# Fitting a nanobody to a Pseudomonas DNA-binding protein

How do you grip a surface that is both oily and charged? This site, on a DNA-binding protein from Pseudomonas, sets leucines and aromatic rings among arginines and acidic side chains. A nanobody has to cover the former while giving the latter either polar partners or access to water.

The target, possibly one domain of the protein: MSKKITYEELMGLIAEAAVNHQQAETQRNSLRRELNALYKTYFTAYGHPYPNEPRKRIDPEDERFSGVLRFTDAAFQRWLAARYLTTSTKRKMRTLIQRLERSL

The starting nanobody: EVQLVESGGGVVQPGGSLRLSCAASGFTFSKSYLYWYRQAAGIERELIARITFLDDIVYVDSVKGRFTISRDNSENTMYLQMNSLRAEDTGLYYCAKQKSYQPDDDDEIWGQGTLVTVSS

Folding the sequences together gives this model.
């Protein structure tokens, strides 16, 4: 029964999945901006450890970044969760579209 | 240079268990976010689990309650205990580390993978 679905029902599920994916992307982008702002806040307050290389990658192996990494860790984890949700909702949307393609 | 070597894959019946290992070198293991991913044939890699250097752990819903990620910092090794295996768990399993903490740079460094086959 759950494997038999009308065209209209499948289109509705695809539309819902697309909205969910768009919302996940919006949240990921918002959290990315928040995380970038926290890095800027920290470096403004305490200085960048490499002032001549302000775009240097924030490398967890480098002890000079340990303070900023502790300051931003919670926001980084929230951004990662949003990144996962974006990928997950995209995968669900693609699966439903593939189901539509097989039914045409 | 950073190296991640997965092992412990094999063939197992549905309902069975496997324990995967990821031996790491070339970086400070205790200070890294680490990941398990899997990839079935013809599908994009899927995140399964993440562990932070503070031992915060995230699982995807499809493996919650069946898979357990852990790390041993003294041996530079991460583990994935897989219980109650299903045919849908079949695929290549990769460990990965976070290369950078910049949100506009999603780079991870990957191992070569270990094959898990769940078949009756």
């Amino acid at each position: 029964m759950s494997k038999k679905i009308t065209y209209e029902e499948l289109m509705g599920l695809i539309a819902e999945a697309a909205v969910n994916h768009q919302q996940a992307e919006t949240q990921r982008n918002s959290l990315r901006r928040e995380l970038n702002a926290l890095y800027k806040t920290y470096f403004t307050a305490y200085g960048h450890p490499y002032p001549n290389e302000p775009r240097k990658r924030i490398d967890p192996e480098d002890e000079r970044f340990s303070g900023v990494l502790r300051f931003t860790d919670a926001a980084f984890q929230r951004w990662l969760a949003a990144r996962y949700l974006t990928t997950s909702t995209k995968r669900k949307m693609r699966t439903l579209i593939q189901r539509l393609e097989r039914s045409l | 240079e950073v190296q991640l070597v997965e092992s412990g894959g094999g063939v197992v019946q549905p309902g069975g268990s496997l324990r995967l290992s990821c031996a790491a070198s070339g970086f400070t293991f205790s200070k890294s976010y680490l990941y398990w991913y899997r990839q079935a044939a013809g599908i994009e890699r899927e995140l399964i689990a993440r562990i932070t250097f503070l031992d915060d752990i995230v699982y995807v819903d499809s493996v919650k309650g069946r898979f357990t990620i852990s790390r041993d910092n003294s041996e530079n090794t991460m583990y994935l205990q897989m219980n109650s295996l299903r045919a849908e768990d079949t695929g290549l399993y990769y460990c990965a580390k976070q290369k950078s903490y910049q949100p506009d740079d999603d780079d991870e460094i990957w191992g070569q993978g270990t094959l898990v086959t769940v078949s009756s």

All structures and binding changes here come from computation, with nothing measured in the lab. Numbering is sequential along each chain, without an antibody scheme, and residues belong to the nanobody unless marked as the target's. Each round is compared with the running best, initially the starting design.

Round 1. Q: P103, in CDR3, nestles against target R32, L35, N36 and W79. What does P103S do?
A: The variant is predicted to bind more weakly and is dropped. It has no reliable modelled pose, so its contacts are unknown. Serine plausibly gives up both proline's nonpolar surface and its restraint on the loop.

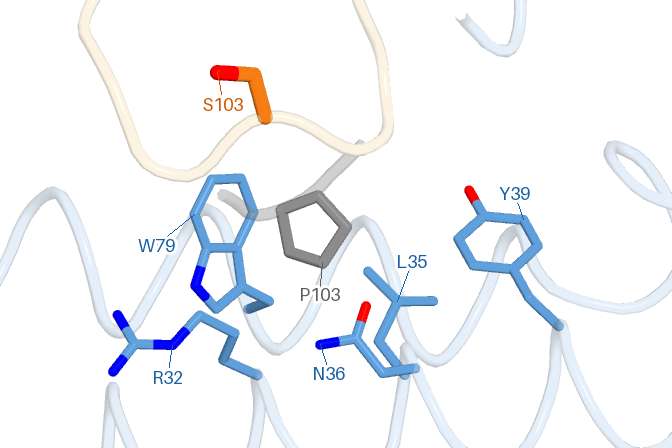
P103S overlaid on the earlier pose, with the old side chain gray, the new one orange, and target R32, L35, N36, Y39 and W79 blue. Only one of the repeated predictions is pictured each time, with dashes for its possible hydrogen bonds; the discussion ignores those that don't recur across predictions.

Round 2. Q: S100, in CDR3, only grazes target R57, I58 and F76. How does S100D fare?
A: Predicted binding stays about the same, so serine remains. The aspartate forms a salt bridge with target R57, but the attraction may only repay the cost of pulling both charges from water.

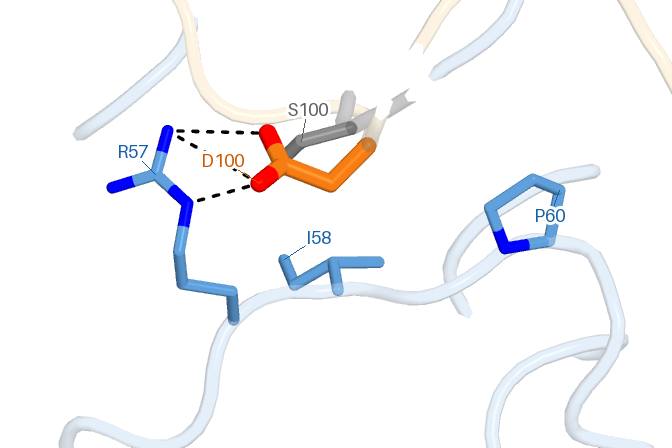
S100D beside target R57, I58 and P60.

Round 3. Q: K31 in CDR1 forms a salt bridge with target E63, while K97 in CDR3 brushes target E61. What follows from K31Y+K97N?
A: The pair is predicted to bind far more weakly and is set aside. No dependable pose emerges. Removing two positive charges near an acidic target loop could be responsible, though neither substitution can be singled out.

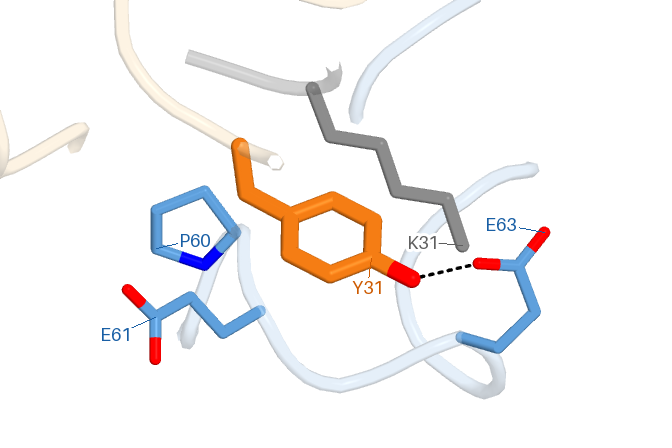
K31Y with target P60, E61 and E63.

Round 4. Q: F29, in CDR1, makes no lasting contact with the target. What happens with F29V?
A: This design is predicted to bind far more tightly and becomes the running best. Valine makes no lasting contact either. Elsewhere, R50 trades packing against target L80 for a hydrogen bond to target Q77, L54 meets target D73, V60 leaves target Y84, and K99 no longer sits close to the like charge of target R57. The smaller side chain may let CDR1 settle differently, but the contacts do not readily explain so large a gain.

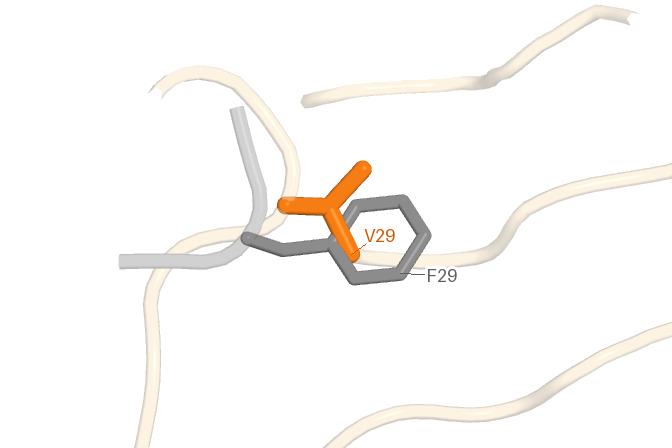
F29V, with no target residue near enough to be drawn.

Round 5. Q: S32 in CDR1 has no steady partner, and T52 in CDR2 rests against target Q77. What comes of S32N+T52S?
A: Tighter binding is predicted, and both substitutions carry forward. N32 hydrogen-bonds to target E61, while S52 scarcely reaches target Q77, which now bonds with Y33 instead of R50. R50 returns to target L80 and V60 to target Y84. Asparagine's longer reach toward the acid probably helps, although this round cannot separate the two changes.

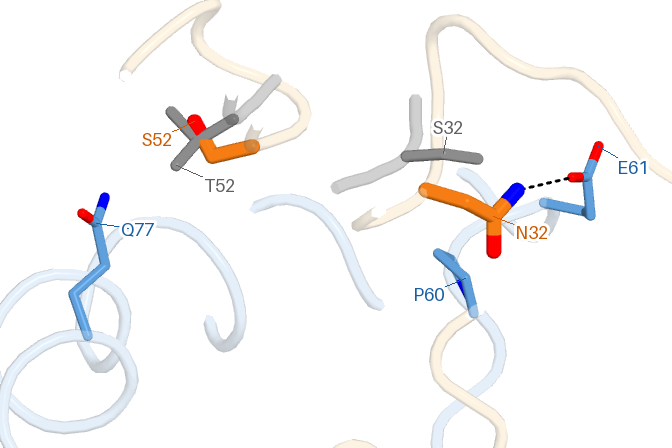
S32N+T52S with target P60, E61 and Q77.

Round 6. Q: D105, in CDR3, forms a salt bridge with target R57. What is the effect of D105M?
A: There is little change in predicted binding, and aspartate stays. Methionine finds no steady partner, while S100 now leans on target R57. The bridge seems to contribute little overall.

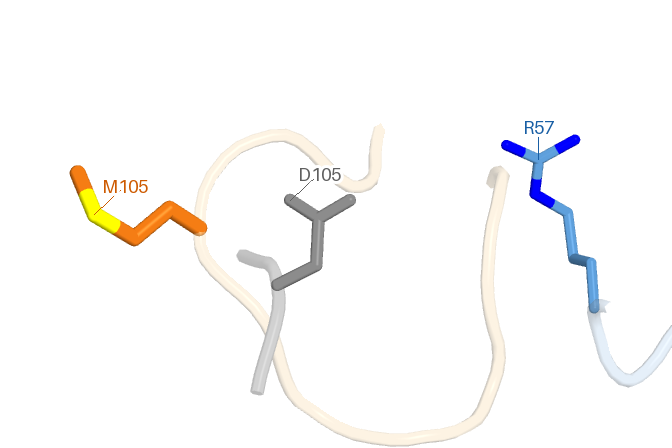
D105M near target R57.

Round 7. Q: In CDR3, D107 has no regular target contact and E108 pairs with the charge of target R83. How does D107L+E108Y compare?
A: It is predicted to bind more tightly and takes over as the running best. L107 lies against target W79 and R83, and Y108 hydrogen-bonds to that same arginine. Together they appear to add nonpolar coverage while still offering the charged group a polar partner.

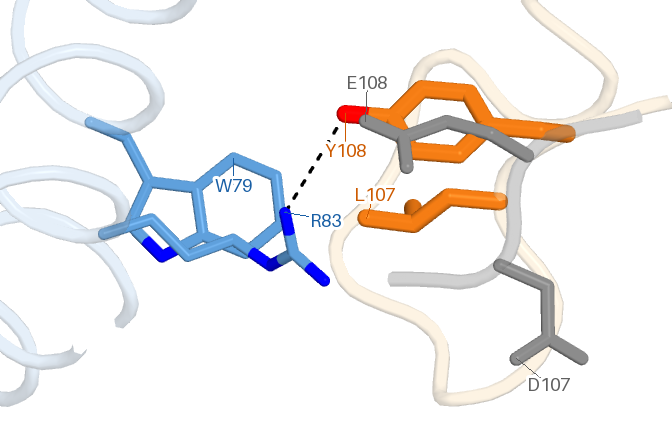
D107L+E108Y with target W79 and R83.

Round 8. Q: R50, in CDR2, lies against target L80. What does R50N change?
A: Binding is predicted to weaken, so arginine is retained. Asparagine makes no consistent contact, probably because it is too short to reach the leucine.

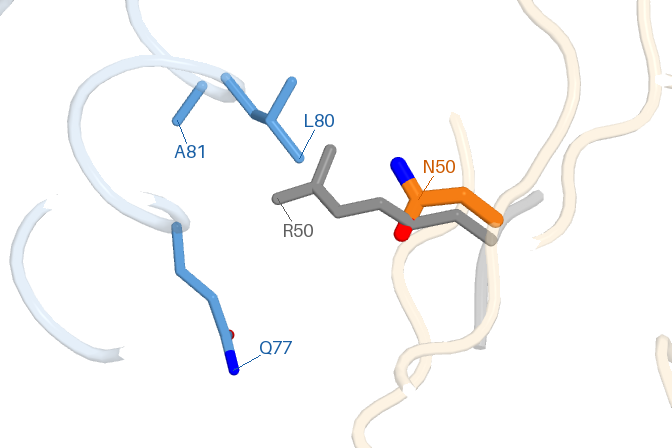
R50N with target Q77, L80 and A81.

Round 9. Q: K31 now rests against target E61. What about K31R?
A: The two designs are predicted to bind about equally, and lysine stays. Arginine keeps that contact and adds a hydrogen bond to the backbone of target P60, perhaps offset by the cost of holding a flexible side chain still.

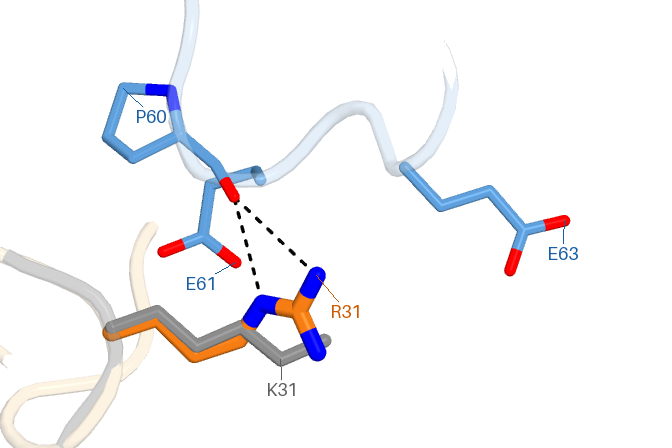
K31R beside target P60, E61 and E63.

Round 10. Q: K99, in CDR3, touches target R57, placing two positive charges together. Where does K99E lead?
A: Predicted binding is essentially unchanged, and the substitution is not kept. E99 forms a salt bridge with target R57 and D106 with target R83, but L107 loses its hold on target W79 and R83. These gains and losses may cancel.

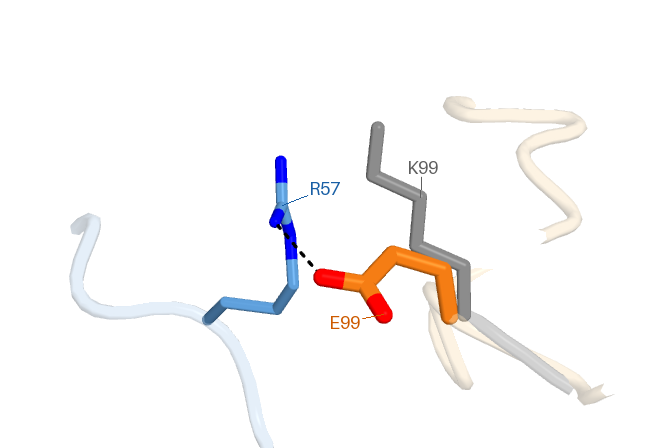
K99E next to target R57.

Round 11. Q: P103 sits against target R32, L35, N36 and W79, and Y108 hydrogen-bonds to target R83. What does P103V+Y108S bring?
A: This variant is predicted to bind more weakly and is discarded. Valine keeps proline's neighbours except target N36, while S108 loses touch with the arginine. A looser loop, the missing hydrogen bond or both could account for it.

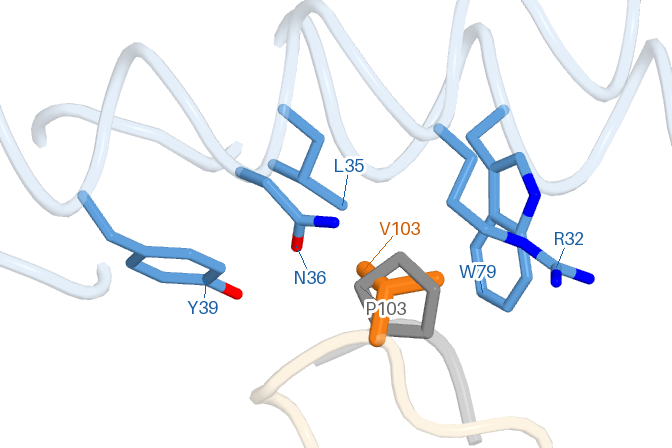
P103V among target R32, L35, N36, Y39 and W79.

Round 12. Q: K31 touches target E61, and N32 hydrogen-bonds to it. How does K31R+N32S turn out?
A: Far weaker binding is predicted, so the running best stands. R31 gains a salt bridge with target E63, but S32 hardly reaches target E61. Since K31R alone is neutral in round 9, the loss of asparagine and its hydrogen bond is the likely cause.

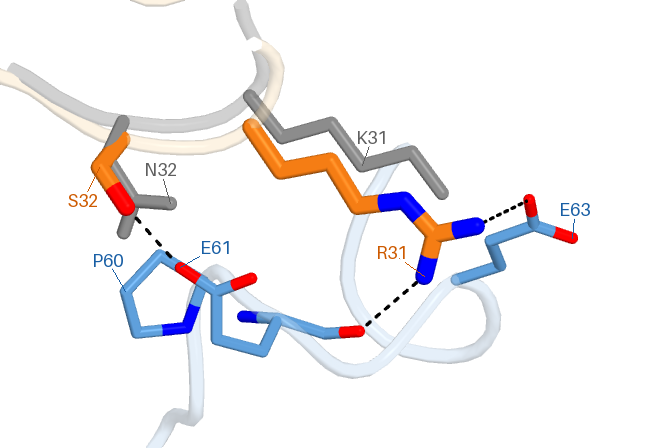
K31R+N32S with target P60, E61 and E63.

Round 13. Q: F53, in CDR2, leans on target D73. Does F53N make a difference?
A: Hardly any in predicted binding, and phenylalanine remains. Asparagine only skims the aspartate, suggesting that the ring's contact with this charged residue is worth little.

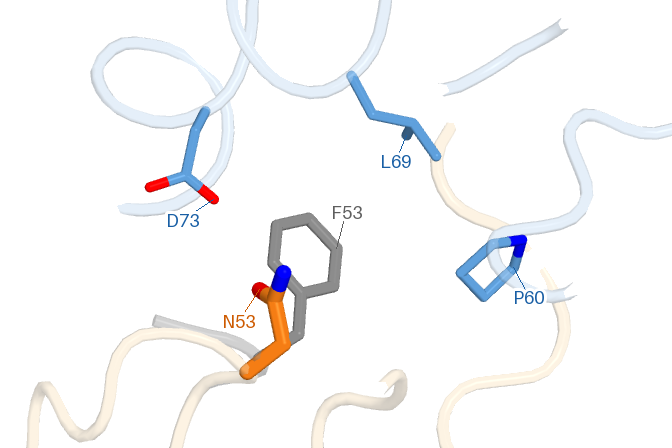
F53N near target P60, L69 and D73.

Round 14. Q: In CDR3, Y101 contacts target I58, P60, L69 and F76 and bonds through its backbone to target Y39, while Q102 touches target Y39 and I58. What results from Y101L+Q102R?
A: The design is predicted to bind more weakly and is passed over. L101 keeps the backbone bond but packs only against target L69 and F76, and R102 lands near the positive target R55. L107 also loses its packing. Reduced nonpolar coverage and charge repulsion are both plausible causes.

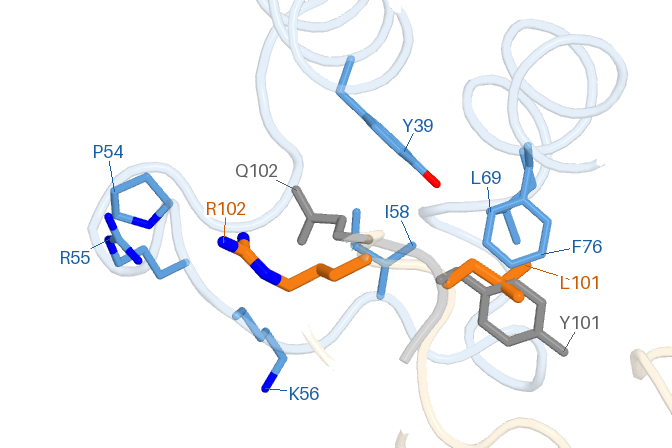
Y101L+Q102R with target residues including Y39, R55, I58, L69 and F76.

Round 15. Q: With K31 lying against target E61, what does K31I do?
A: Predicted binding holds level, and lysine is kept. Isoleucine touches the same glutamate, so a positive charge here appears dispensable in this design.

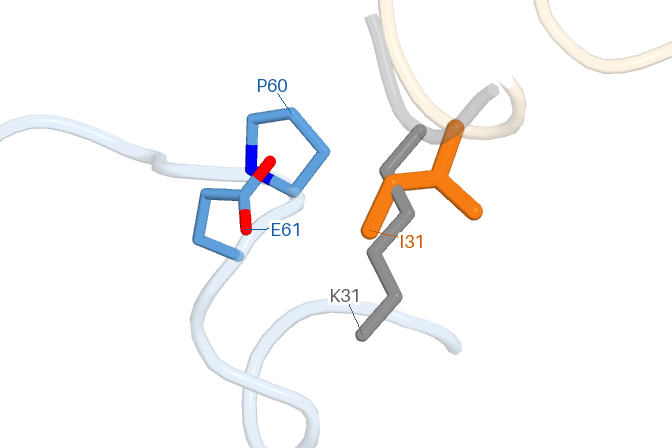
K31I beside target P60 and E61.

Round 16. Q: N32 bonds to target E61, while Y101 contacts target Y39, I58, P60, L69 and F76. How does N32V+Y101I fare?
A: It is predicted to bind far more weakly and goes no further. Its pose is too uncertain to read. Valine's side chain cannot hydrogen-bond and isoleucine lacks tyrosine's broad ring, so two attachment points may suffer at once.

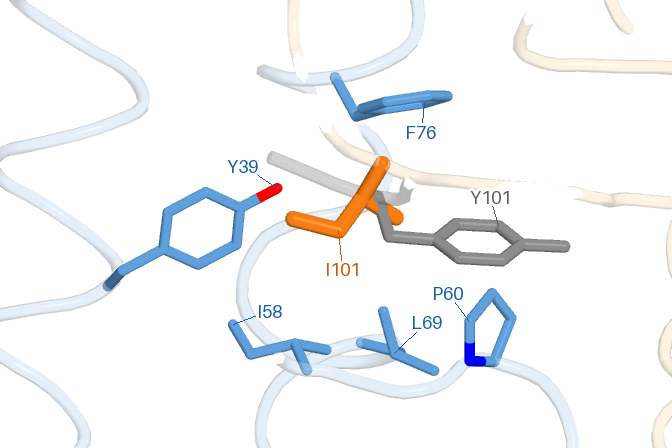
Y101I with target Y39, I58, P60, L69 and F76.

Round 17. Q: In CDR2, R50 contacts target L80 and L54 brushes target D73. What happens with R50F+L54R?
A: The prediction is weaker binding, and neither substitution is adopted. F50 still meets target L80, now joined by Y35, while R54 only grazes target R70 and D73. These contacts offer no clear explanation for the loss.

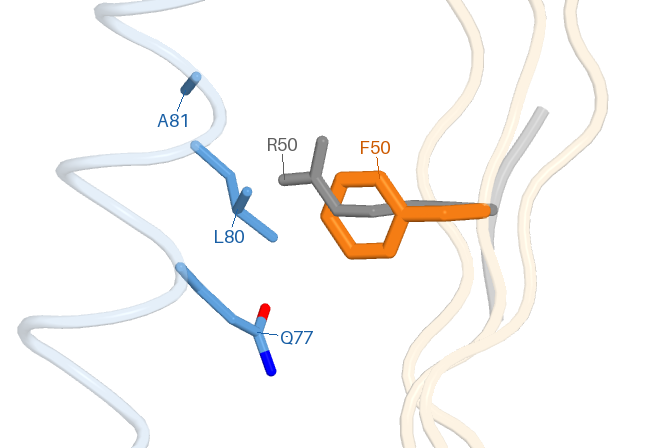
R50F with target Q77, L80 and A81.

Round 18. Q: L54 lightly touches target D73, and K99 sits against the like-charged target R57. What is the effect of L54H+K99Q?
A: The variant is predicted to bind about as tightly as the running best, which stays. H54 remains marginal, and Q99 keeps lysine's contact without its charge. Together with round 10, this suggests that the repulsion costs little.

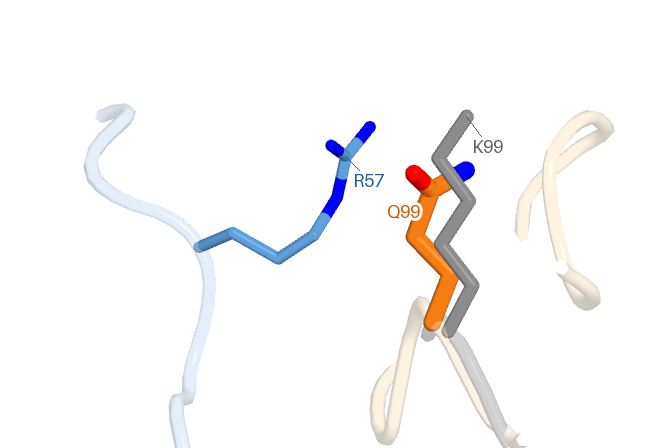
K99Q next to target R57.

Round 19. Q: Y101 spans target I58, P60, L69 and F76, and L107 covers target W79 and R83. What comes of Y101P+L107I?
A: The pair is predicted to bind more weakly and is left behind. P101 preserves the backbone bond to target Y39 but loses target I58, while I107 makes no steady contact. Both replacements are nonpolar, so shape probably matters at one or both positions.

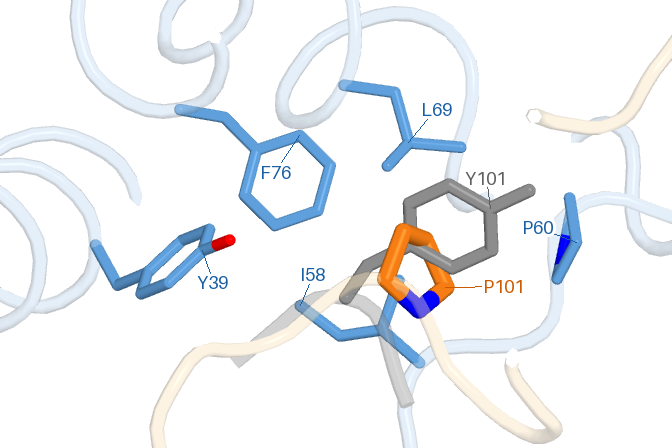
Y101P among target Y39, I58, P60, L69 and F76.

The best design overall comes from round 7. It carries F29V+S32N+T52S+D107L+E108Y and is predicted to bind far more tightly than the start.

Its sequence: EVQLVESGGGVVQPGGSLRLSCAASGFTVSKNYLYWYRQAAGIERELIARISFLDDIVYVDSVKGRFTISRDNSENTMYLQMNSLRAEDTGLYYCAKQKSYQPDDDLYIWGQGTLVTVSS

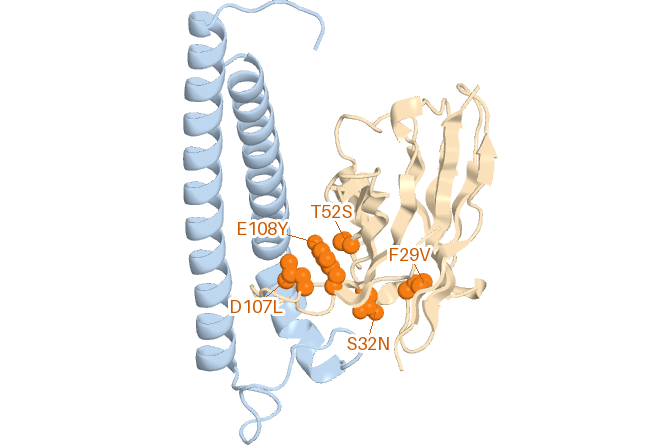
The final complex, with the target pale blue, the nanobody pale orange and side chains that differ from the start as orange spheres.

So what does this target want? In CDR3, the predictions favor a broad aromatic ring at 101 over target I58, P60, L69 and F76, and proline at 103 against target L35 and W79. They also favor leucine at 107 with tyrosine at 108, in place of two acids, beside target W79 and R83. The evidence for 101, 107 and 108 comes entirely from paired substitutions.

In CDR1, they favor asparagine at 32 to hydrogen-bond with target E61, and valine over phenylalanine at 29, apparently for an indirect reason. In CDR2, the long arginine at 50 is preferred beside target L80. Y33 against target D73, F76, Q77 and L80, and framework L47 and V60 against target Y84, also support the modelled interface, though none is varied.

The predictions argue against shortening 32 or 50, replacing the rings at 101 and 103, or counting on charge pairing alone. Adding a salt bridge at 99 or 100, or removing one at 105, leaves computed binding about where it was.